Scientist: The target is Immunity protein 8 of a polymorphic toxin system from Roseibium, or possibly one domain of it: MTGKLYVVRWEFSYAGNGFQPIFDIREIPPADDLTMLARLTINDTGKFYGDDFGITILCGRDRYNVRQSGKQKASWKFIKCERFDPDEVEAQILALVDRCASDRFEQWMDCLRKHFNWEYEGMKPAPY

The starting nanobody, numbered sequentially along its chain, is: QVQLVESGGGLVQAGDSLTLSCAASGRDLDDYQVGWFRQHPGKEREFVASIWWYIGATYYADSVKGRFTISRDDVKNMVYLQMNSLKPEDTAVYYCAANRSFFFPFSPENIDYWGQGTQVTVSS

Structure prediction before any mutation:
């Protein structure tokens, strides 16, 4: 009847920690400036498998690292924040995921691909 | 396919500066992170610096912050590593590296393309 999406795995990384995976955003203290990658495993079953979806978090002065001269590519998805607050960033991510909820796979997959970078985006089929 | 070719390595004295170059060919780099790793004798490759091509964001290992600067030339598809205030512990083989997407961290297991490496030796 009502579809629900689950983030069954969270992974964060940034250069400042040597790209070591962090699985709980609250392990990253609040900061004025931050750039990090978030990788989410999302599905409609709650089981520990599924496709990965990425998004980049740009906080503080790091919001200005975006290339000035070009159109933003569709494959670049961002959350921008005045300062890094882990609770606020988690809430924004969950809100995006919840907006994509649907009983139909095609609908929630298409919605997630609009808001996140899908791990298979743009990949060619294997040739025969 | 992306090919990466490093140049600019050599022998220098402690305190000197050196600029490494990496020529990237074969593809539009807008979907890539490009950067540098280094490998000390008998050690694993370690991250030095990266640039996210499309957004222009740069990142540095703590050991090189303030001394090294990464930059790019969009027209020539070149990446540069300006190394200032070199120390003997900067002695290593430096590798240019690229991965296709900001989706994956810039770490050795996620690198799609490696250069052949260029030796930097800093003598006291």
């Amino acid at each position: 009847m009502t579809g629900k999406l689950y983030v069954v795995r969270w992974e964060f990384s940034y250069a400042g920690n040597g790209f070591q995976p962090i699985f709980d955003i609250r392990e990253i203290p609040p900061a004025d400036d931050l750039t990090m990658l978030a990788r989410l495993t999302i599905n409609d079953t709650g089981k520990f498998y599924g496709d990965d979806f990425g998004i980049t978090i740009l906080c503080g002065r790091d919001r200005y690292n975006v290339r000035q001269s070009g159109k933003q590519k569709a494959s670049w998805k961002f959350i921008k924040c005045e300062r890094f607050d882990p609770d606020e960033v988690e809430a924004q991510i969950l809100a995006l995921v919840d907006r994509c909820a649907s009983d139909r796979f095609e609908q929630w997959m298409d919605c997630l691909r609009k808001h996140f970078n899908w791990e298979y985006e743009g990949m060619k089929p294997a040739p025969y | 396919q992306v090919q990466l070719v490093e140049s600019g390595g050599g022998l220098v004295q402690a305190g000197d500066s050196l600029t490494l170059s990496c020529a990237a060919s074969g593809r539009d780099l807008d979907d890539y992170q490009v950067g540098w790793f280094r490998q000390h004798p008998g050690k694993e490759r370690e991250f030095v610096a990266s640039i996210w091509w499309y957004i222009g964001a740069t990142y540095y290992a703590d050991s090189v912050k303030g001394r090294f600067t990464i930059s790019r030339d969009d027209v020539k598809n070149m990446v540069y590593l300006q190394m200032n205030s070199l120390k003997p512990e900067d002695t290593a083989v430096y590798y240019c590296a690229a991965n296709r997407s900001f989706f994956f961290p810039f770490s050795p297991e996620n690198i799609d393309y490696w250069g052949q490496g260029t030796q930097v030796t800093v003598s006291s």

Colleague: None of these binders has been made or tested, so every structure and binding effect is a prediction.

Scientist: What happens with W52R and Y54N in the binder's CDR2, together with F102I in CDR3?

Colleague: Computed binding goes down. The mutant gives up aromatic side chains at all three positions, but neither it nor the starting design settles reliably on the target, so no contact explains the drop and no single substitution can be blamed.

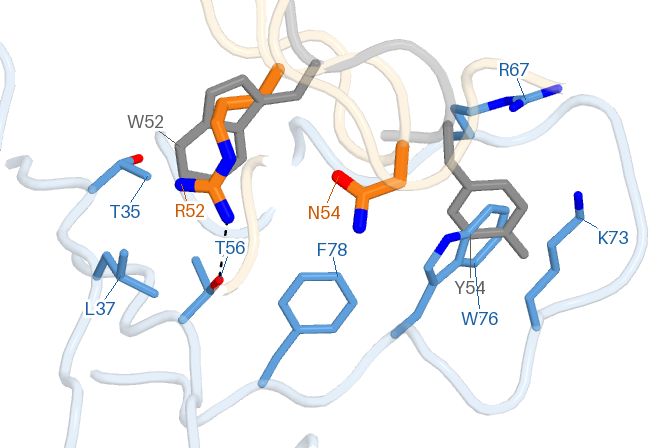
Y54N and W52R with target Leu37, Lys73 and Trp76, showing old side chains in gray, new ones in orange and target residues in blue. These views use one predicted model apiece and draw its polar contacts as dashes; the description keeps to bonds found in a majority of the models.

Scientist: And D30S, in CDR1?

Colleague: Computed binding stays about level. Serine removes a negative charge, but the nanobody's placement remains uncertain, and we keep the starting design.

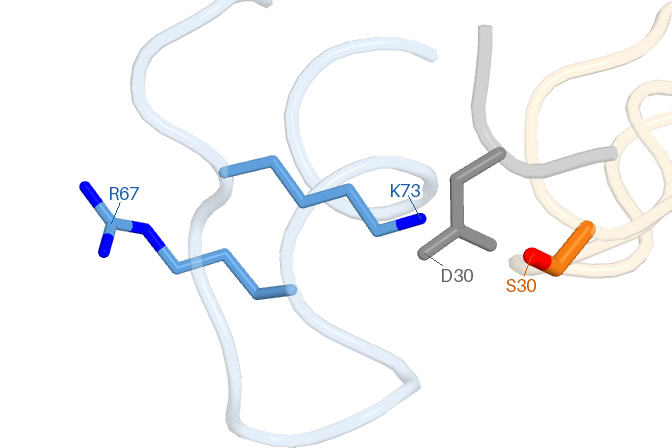
D30S with target Arg67 and Lys73.

Scientist: How does P105N in CDR3 fare?

Colleague: Again, computed binding hardly moves. A flexible, polar residue replaces the rigid proline, with no dependable binding geometry before or after. It is not kept.

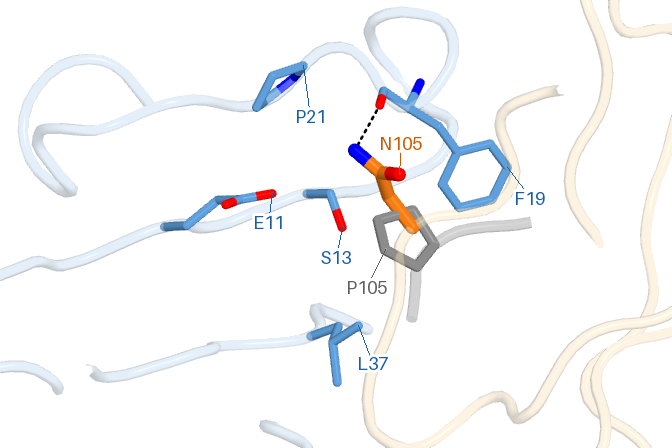
P105N with target Ser13, Phe19 and Leu37.

Scientist: What about S107R, in the same loop?

Colleague: Computed binding goes up, making this the best design so far. With serine there was no settled arrangement. Now Arg107 lies against target Phe19 and hydrogen bonds to its backbone. Arginine's long reach and flat, hydrogen-donating tip plausibly let it anchor CDR3 to this target loop.

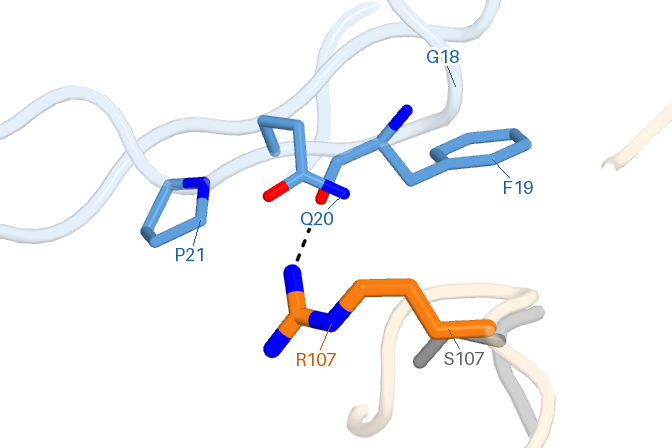
S107R with target Gly18, Phe19, Gln20 and Pro21.

Scientist: With Arg107 in place, what does P105V do?

Colleague: It sends computed binding down sharply. Binder Pro105 rests against target Ser13 and Phe19, whereas with valine the complex can no longer be placed reliably. Valine is also small and nonpolar, so the proline ring's shape or its restraint on the backbone probably matters. The asparagine mutant may have shown little because there was no settled interface to lose.

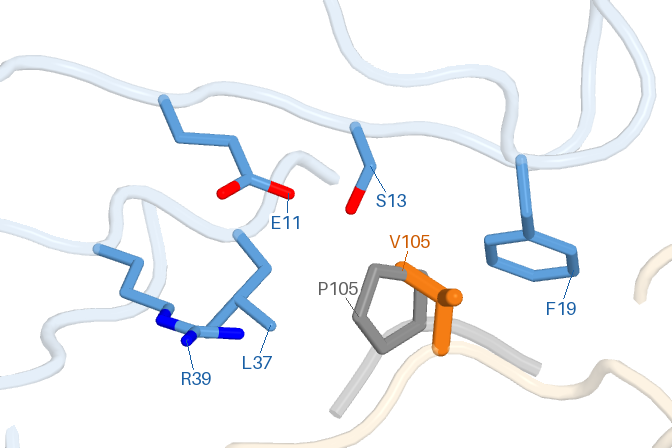
P105V with target Ser13, Phe19 and Leu37.

Scientist: What is the effect of D31F, in CDR1?

Colleague: There is a large drop in computed binding. Binder Asp31 forms a salt bridge with target Lys73. Phenylalanine has no charge to offer that lysine, and the whole placement becomes uncertain. Either the lost charge or the added bulk could be responsible.

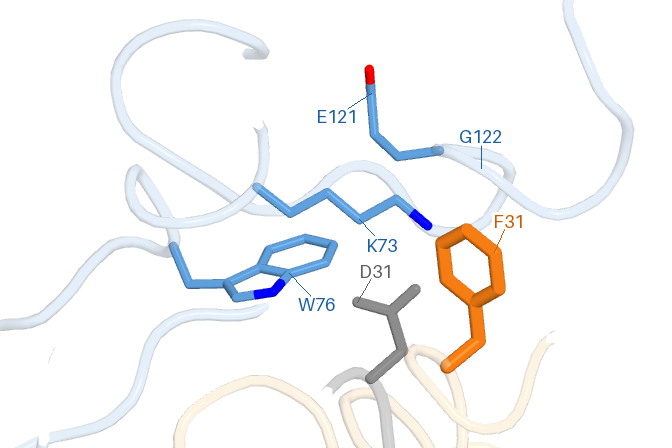
D31F with target Lys73 and Trp76.

Scientist: And R107K, in CDR3?

Colleague: Computed binding falls steeply. Arg107 has its backbone hydrogen bond and packing at target Phe19, while lysine leaves the nanobody without a defined position. Positive charge alone therefore seems insufficient. Arginine's guanidinium group offers a broader surface and more hydrogen bond donors than lysine's amine.

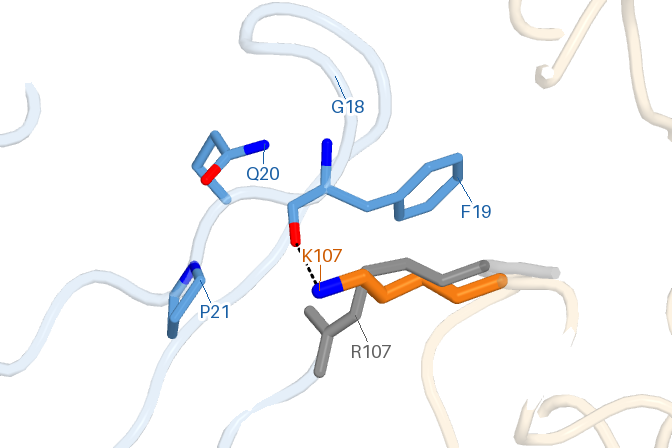
R107K with target Phe19 and its neighbours Gly18 and Gln20.

Scientist: What comes of combining G56T in CDR2 with R100A and F103V in CDR3?

Colleague: Computed binding is essentially unchanged, so none is carried forward. Binder Gly56 only grazes target Asn65, while threonine hydrogen bonds to that residue's backbone and meets target Arg67. Binder Arg100 brushes target Gly122 and Met123, and alanine makes no lasting contact. Val103 keeps the phenylalanine's contacts with target Gly54, Asn117 and Glu119, adding Arg39, Asp52 and Phe53.

Elsewhere, binder Trp53 gains a backbone hydrogen bond with target Arg67, but binder Tyr54 and Ile55 leave target Lys73 and Trp76, respectively. Gains and losses may cancel, though the substitutions cannot be judged separately.

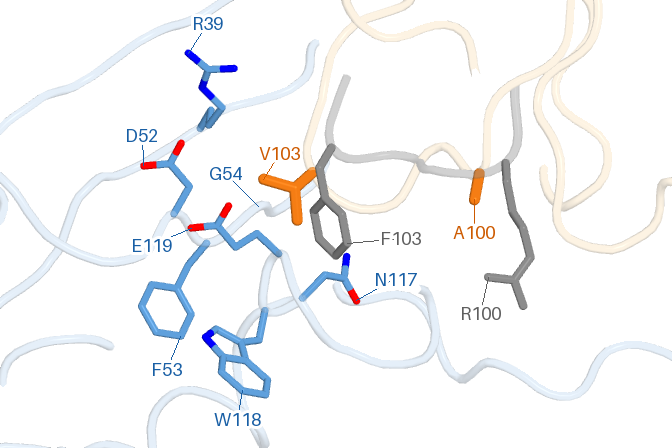
F103V and R100A with target Arg39, Asp52, Phe53, Asn117 and Glu119.

Scientist: How about F104Y, in CDR3?

Colleague: Up goes computed binding, and this becomes the best design so far, carrying S107R and F104Y. Binder Phe104 lightly touches target Leu37 and Arg39, and tyrosine is just as lightly engaged with target Arg39, Glu119 and Met123. A hydroxyl may suit those charged neighbours, but such faint contacts don't really explain the gain.

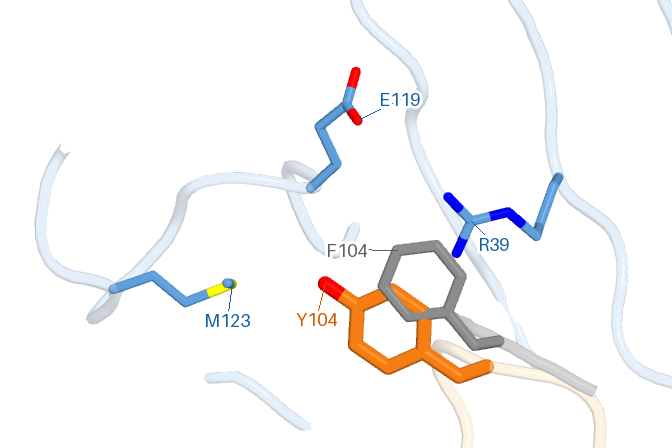
F104Y with target Arg39, Glu119 and Met123.

Scientist: What does A57L do in CDR2?

Colleague: Computed binding goes down a long way. Binder Ala57 sits against target Asn65, and leucine extends to target Thr35 and Asp62 as well. Binder Trp52 also picks up target Trp76. However, the binder's framework Asp62 loses both its packing and its backbone-to-backbone hydrogen bond with target Gly16. In this setting, the larger side chain may shift the nanobody at the expense of that attachment.

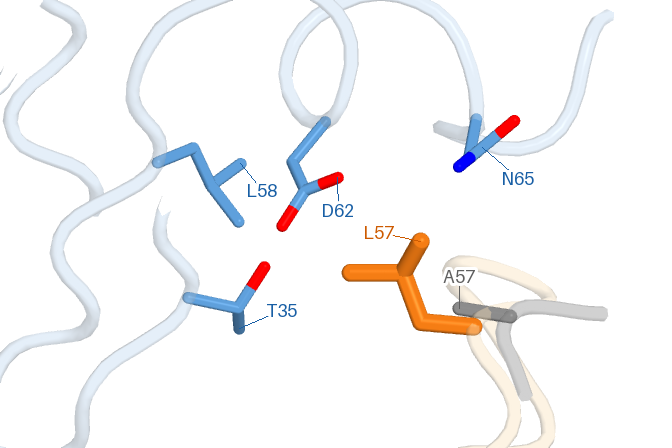
A57L with target Thr35, Asp62 and Asn65.

Scientist: And Y59F, also in CDR2?

Colleague: That brings computed binding down. Phenylalanine loses the hydroxyl but contacts target Ala15 and Thr35 just as tyrosine does, and binder Trp52 gains target Trp76. The contacts offer no clear reason for the decline, and Tyr59 stays.

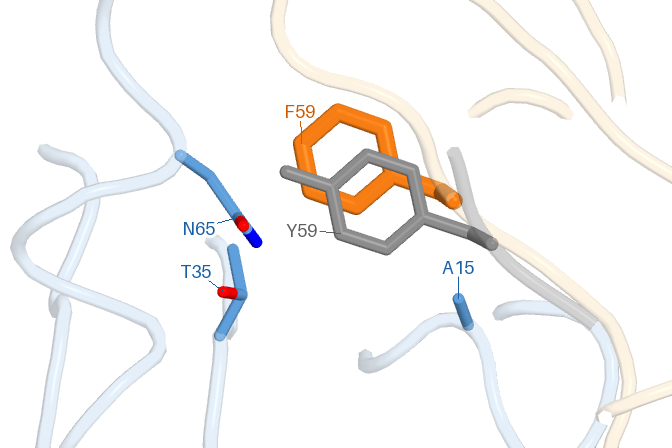
Y59F with target Ala15, Thr35 and Asn65.

Scientist: What about Y59H at that position?

Colleague: Computed binding drops heavily. Histidine still meets target Ala15 and Thr35. Binder Trp52 and Phe102 gain contact with target Trp76 and Asn117, respectively, and binder Tyr54 hydrogen bonds to the backbone of target Lys73. Yet binder Asp62 again loses its backbone hydrogen bond with target Gly16. A smaller, more polar ring may support this side of the interface less well than a six-membered one.

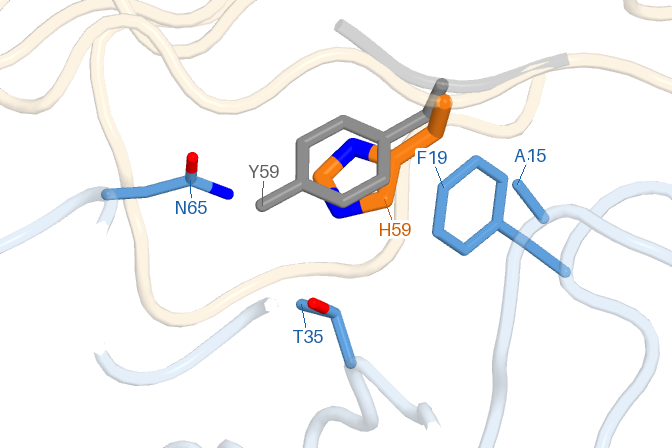
Y59H with target Ala15, Phe19 and Thr35.

Scientist: How does I55V in CDR2 turn out?

Colleague: Computed binding holds about steady. Binder Ile55 contacts target Val66 and Trp76. The shorter valine keeps Val66 and exchanges Trp76 for Asn65, while binder Trp52 takes up contact with Trp76, perhaps compensating. Either branched, nonpolar residue appears acceptable, and isoleucine is retained.

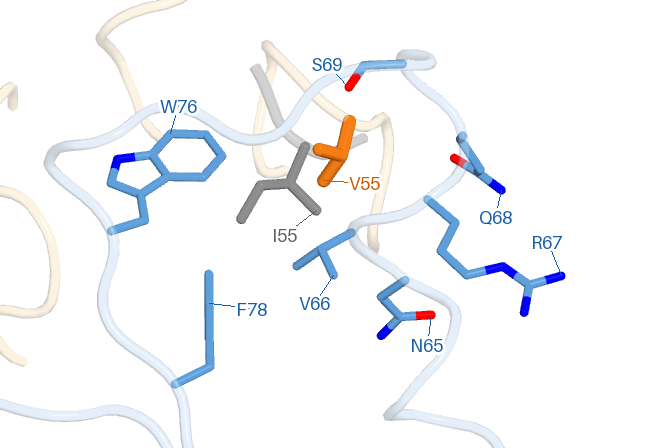
I55V with target Asn65, Val66 and Trp76.

Scientist: And D31G, in CDR1?

Colleague: Computed binding goes down markedly. The salt bridge from binder Asp31 to target Lys73 disappears, and glycine makes no persistent contact, although binder Trp52 gains target Trp76. Since both bulky phenylalanine and tiny glycine do badly, losing the carboxylate is the likeliest common cause.

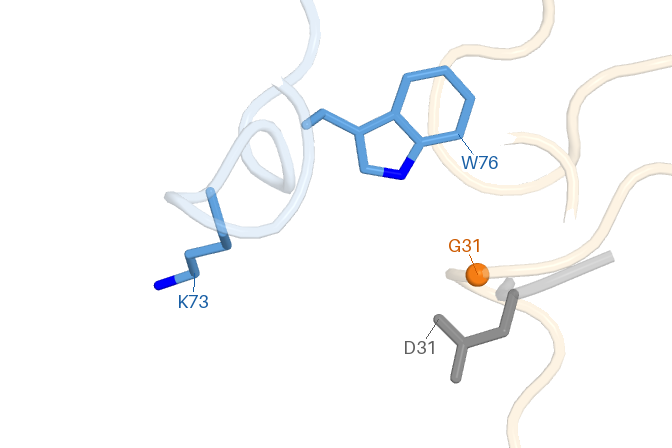
D31G with target Lys73 and Trp76.

Scientist: What happens when D30Q in CDR1 is combined with A57L and Y59F in CDR2?

Colleague: Computed binding goes up, and all three are kept. Binder Asp30 skims target Lys73 and Trp76, whereas glutamine has no stable contact. Leu57 keeps the alanine's contact with target Asn65 and adds Val66, instead of reaching toward Thr35 and Asp62 as it did alone. Phe59 keeps the tyrosine's contacts with target Ala15 and Thr35 and adds Phe19 and Leu37.

Binder Trp52 now meets target Leu37 and Trp76, and binder Tyr104 hydrogen bonds to target Glu119. Binder Tyr54 loses target Trp76 and binder Pro105 loses target Ser13, but the attachment at target Gly16 survives. A57L and Y59F each lower computed binding alone, so they may fit together into a better hydrophobic patch. D30Q never appears alone, however, and the credit belongs to the set.

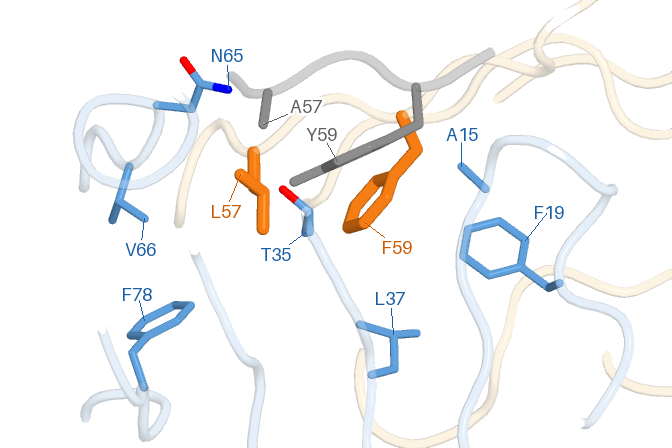
Y59F and A57L with target Ala15, Phe19, Thr35, Leu37, Asn65 and Val66.

Scientist: Which design is best overall?

Colleague: That mutant, carrying D30Q, A57L, Y59F, F104Y and S107R. Its computed binding is far above the starting design's, and its interface is predicted with confidence. Its sequence is: QVQLVESGGGLVQAGDSLTLSCAASGRDLQDYQVGWFRQHPGKEREFVASIWWYIGLTFYADSVKGRFTISRDDVKNMVYLQMNSLKPEDTAVYYCAANRSFFYPFRPENIDYWGQGTQVTVSS

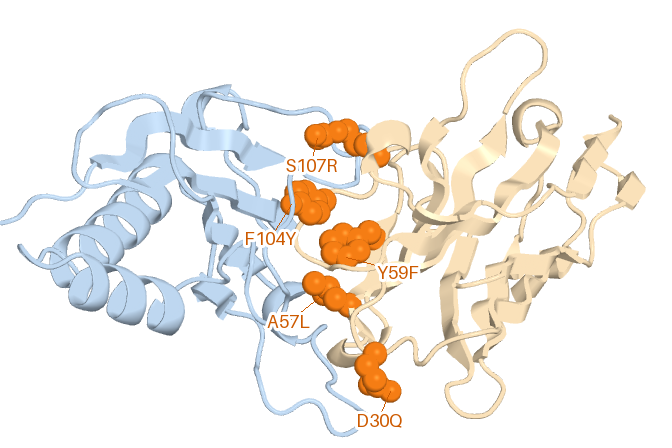
The final complex, with the target in pale blue, the binder in pale orange and side chains that differ from the start as orange spheres.

Scientist: What does this target want from a binder?

Colleague: The predictions favor nonpolar coverage of target Phe19, Leu37 and Trp76, supported by well-placed hydrogen bonds. Binder Phe47, Phe59, Pro105, Phe106 and Arg107 surround Phe19, while binder Trp52, Ile55, Phe102 and Phe103 gather on Trp76. Binder Trp52, Phe59 and Pro105 also cover Leu37. Some of these positions are never varied alone, so their importance is inferred from the modelled structure.

The clearest preferences in CDR3 are proline at 105, tyrosine at 104 for its eventual bond to target Glu119, and arginine at 107. In the final model, that arginine bonds to the target's Phe19 backbone and forms a salt bridge with Glu11, despite the like charge of target Arg39 nearby. In CDR2, position 55 accepts isoleucine or valine, and Leu57 and Phe59 are favored in combination, alongside Gln30 in CDR1. Aspartate at 31 is also worth keeping, although its salt bridge to target Lys73 is not among the final model's contacts.

The predictions argue against lysine at 107, valine at 105, histidine at 59, phenylalanine or glycine at 31, and A57L or Y59F alone. They also disfavor gaining contacts at the cost of the backbone hydrogen bond between binder Asp62 and target Gly16.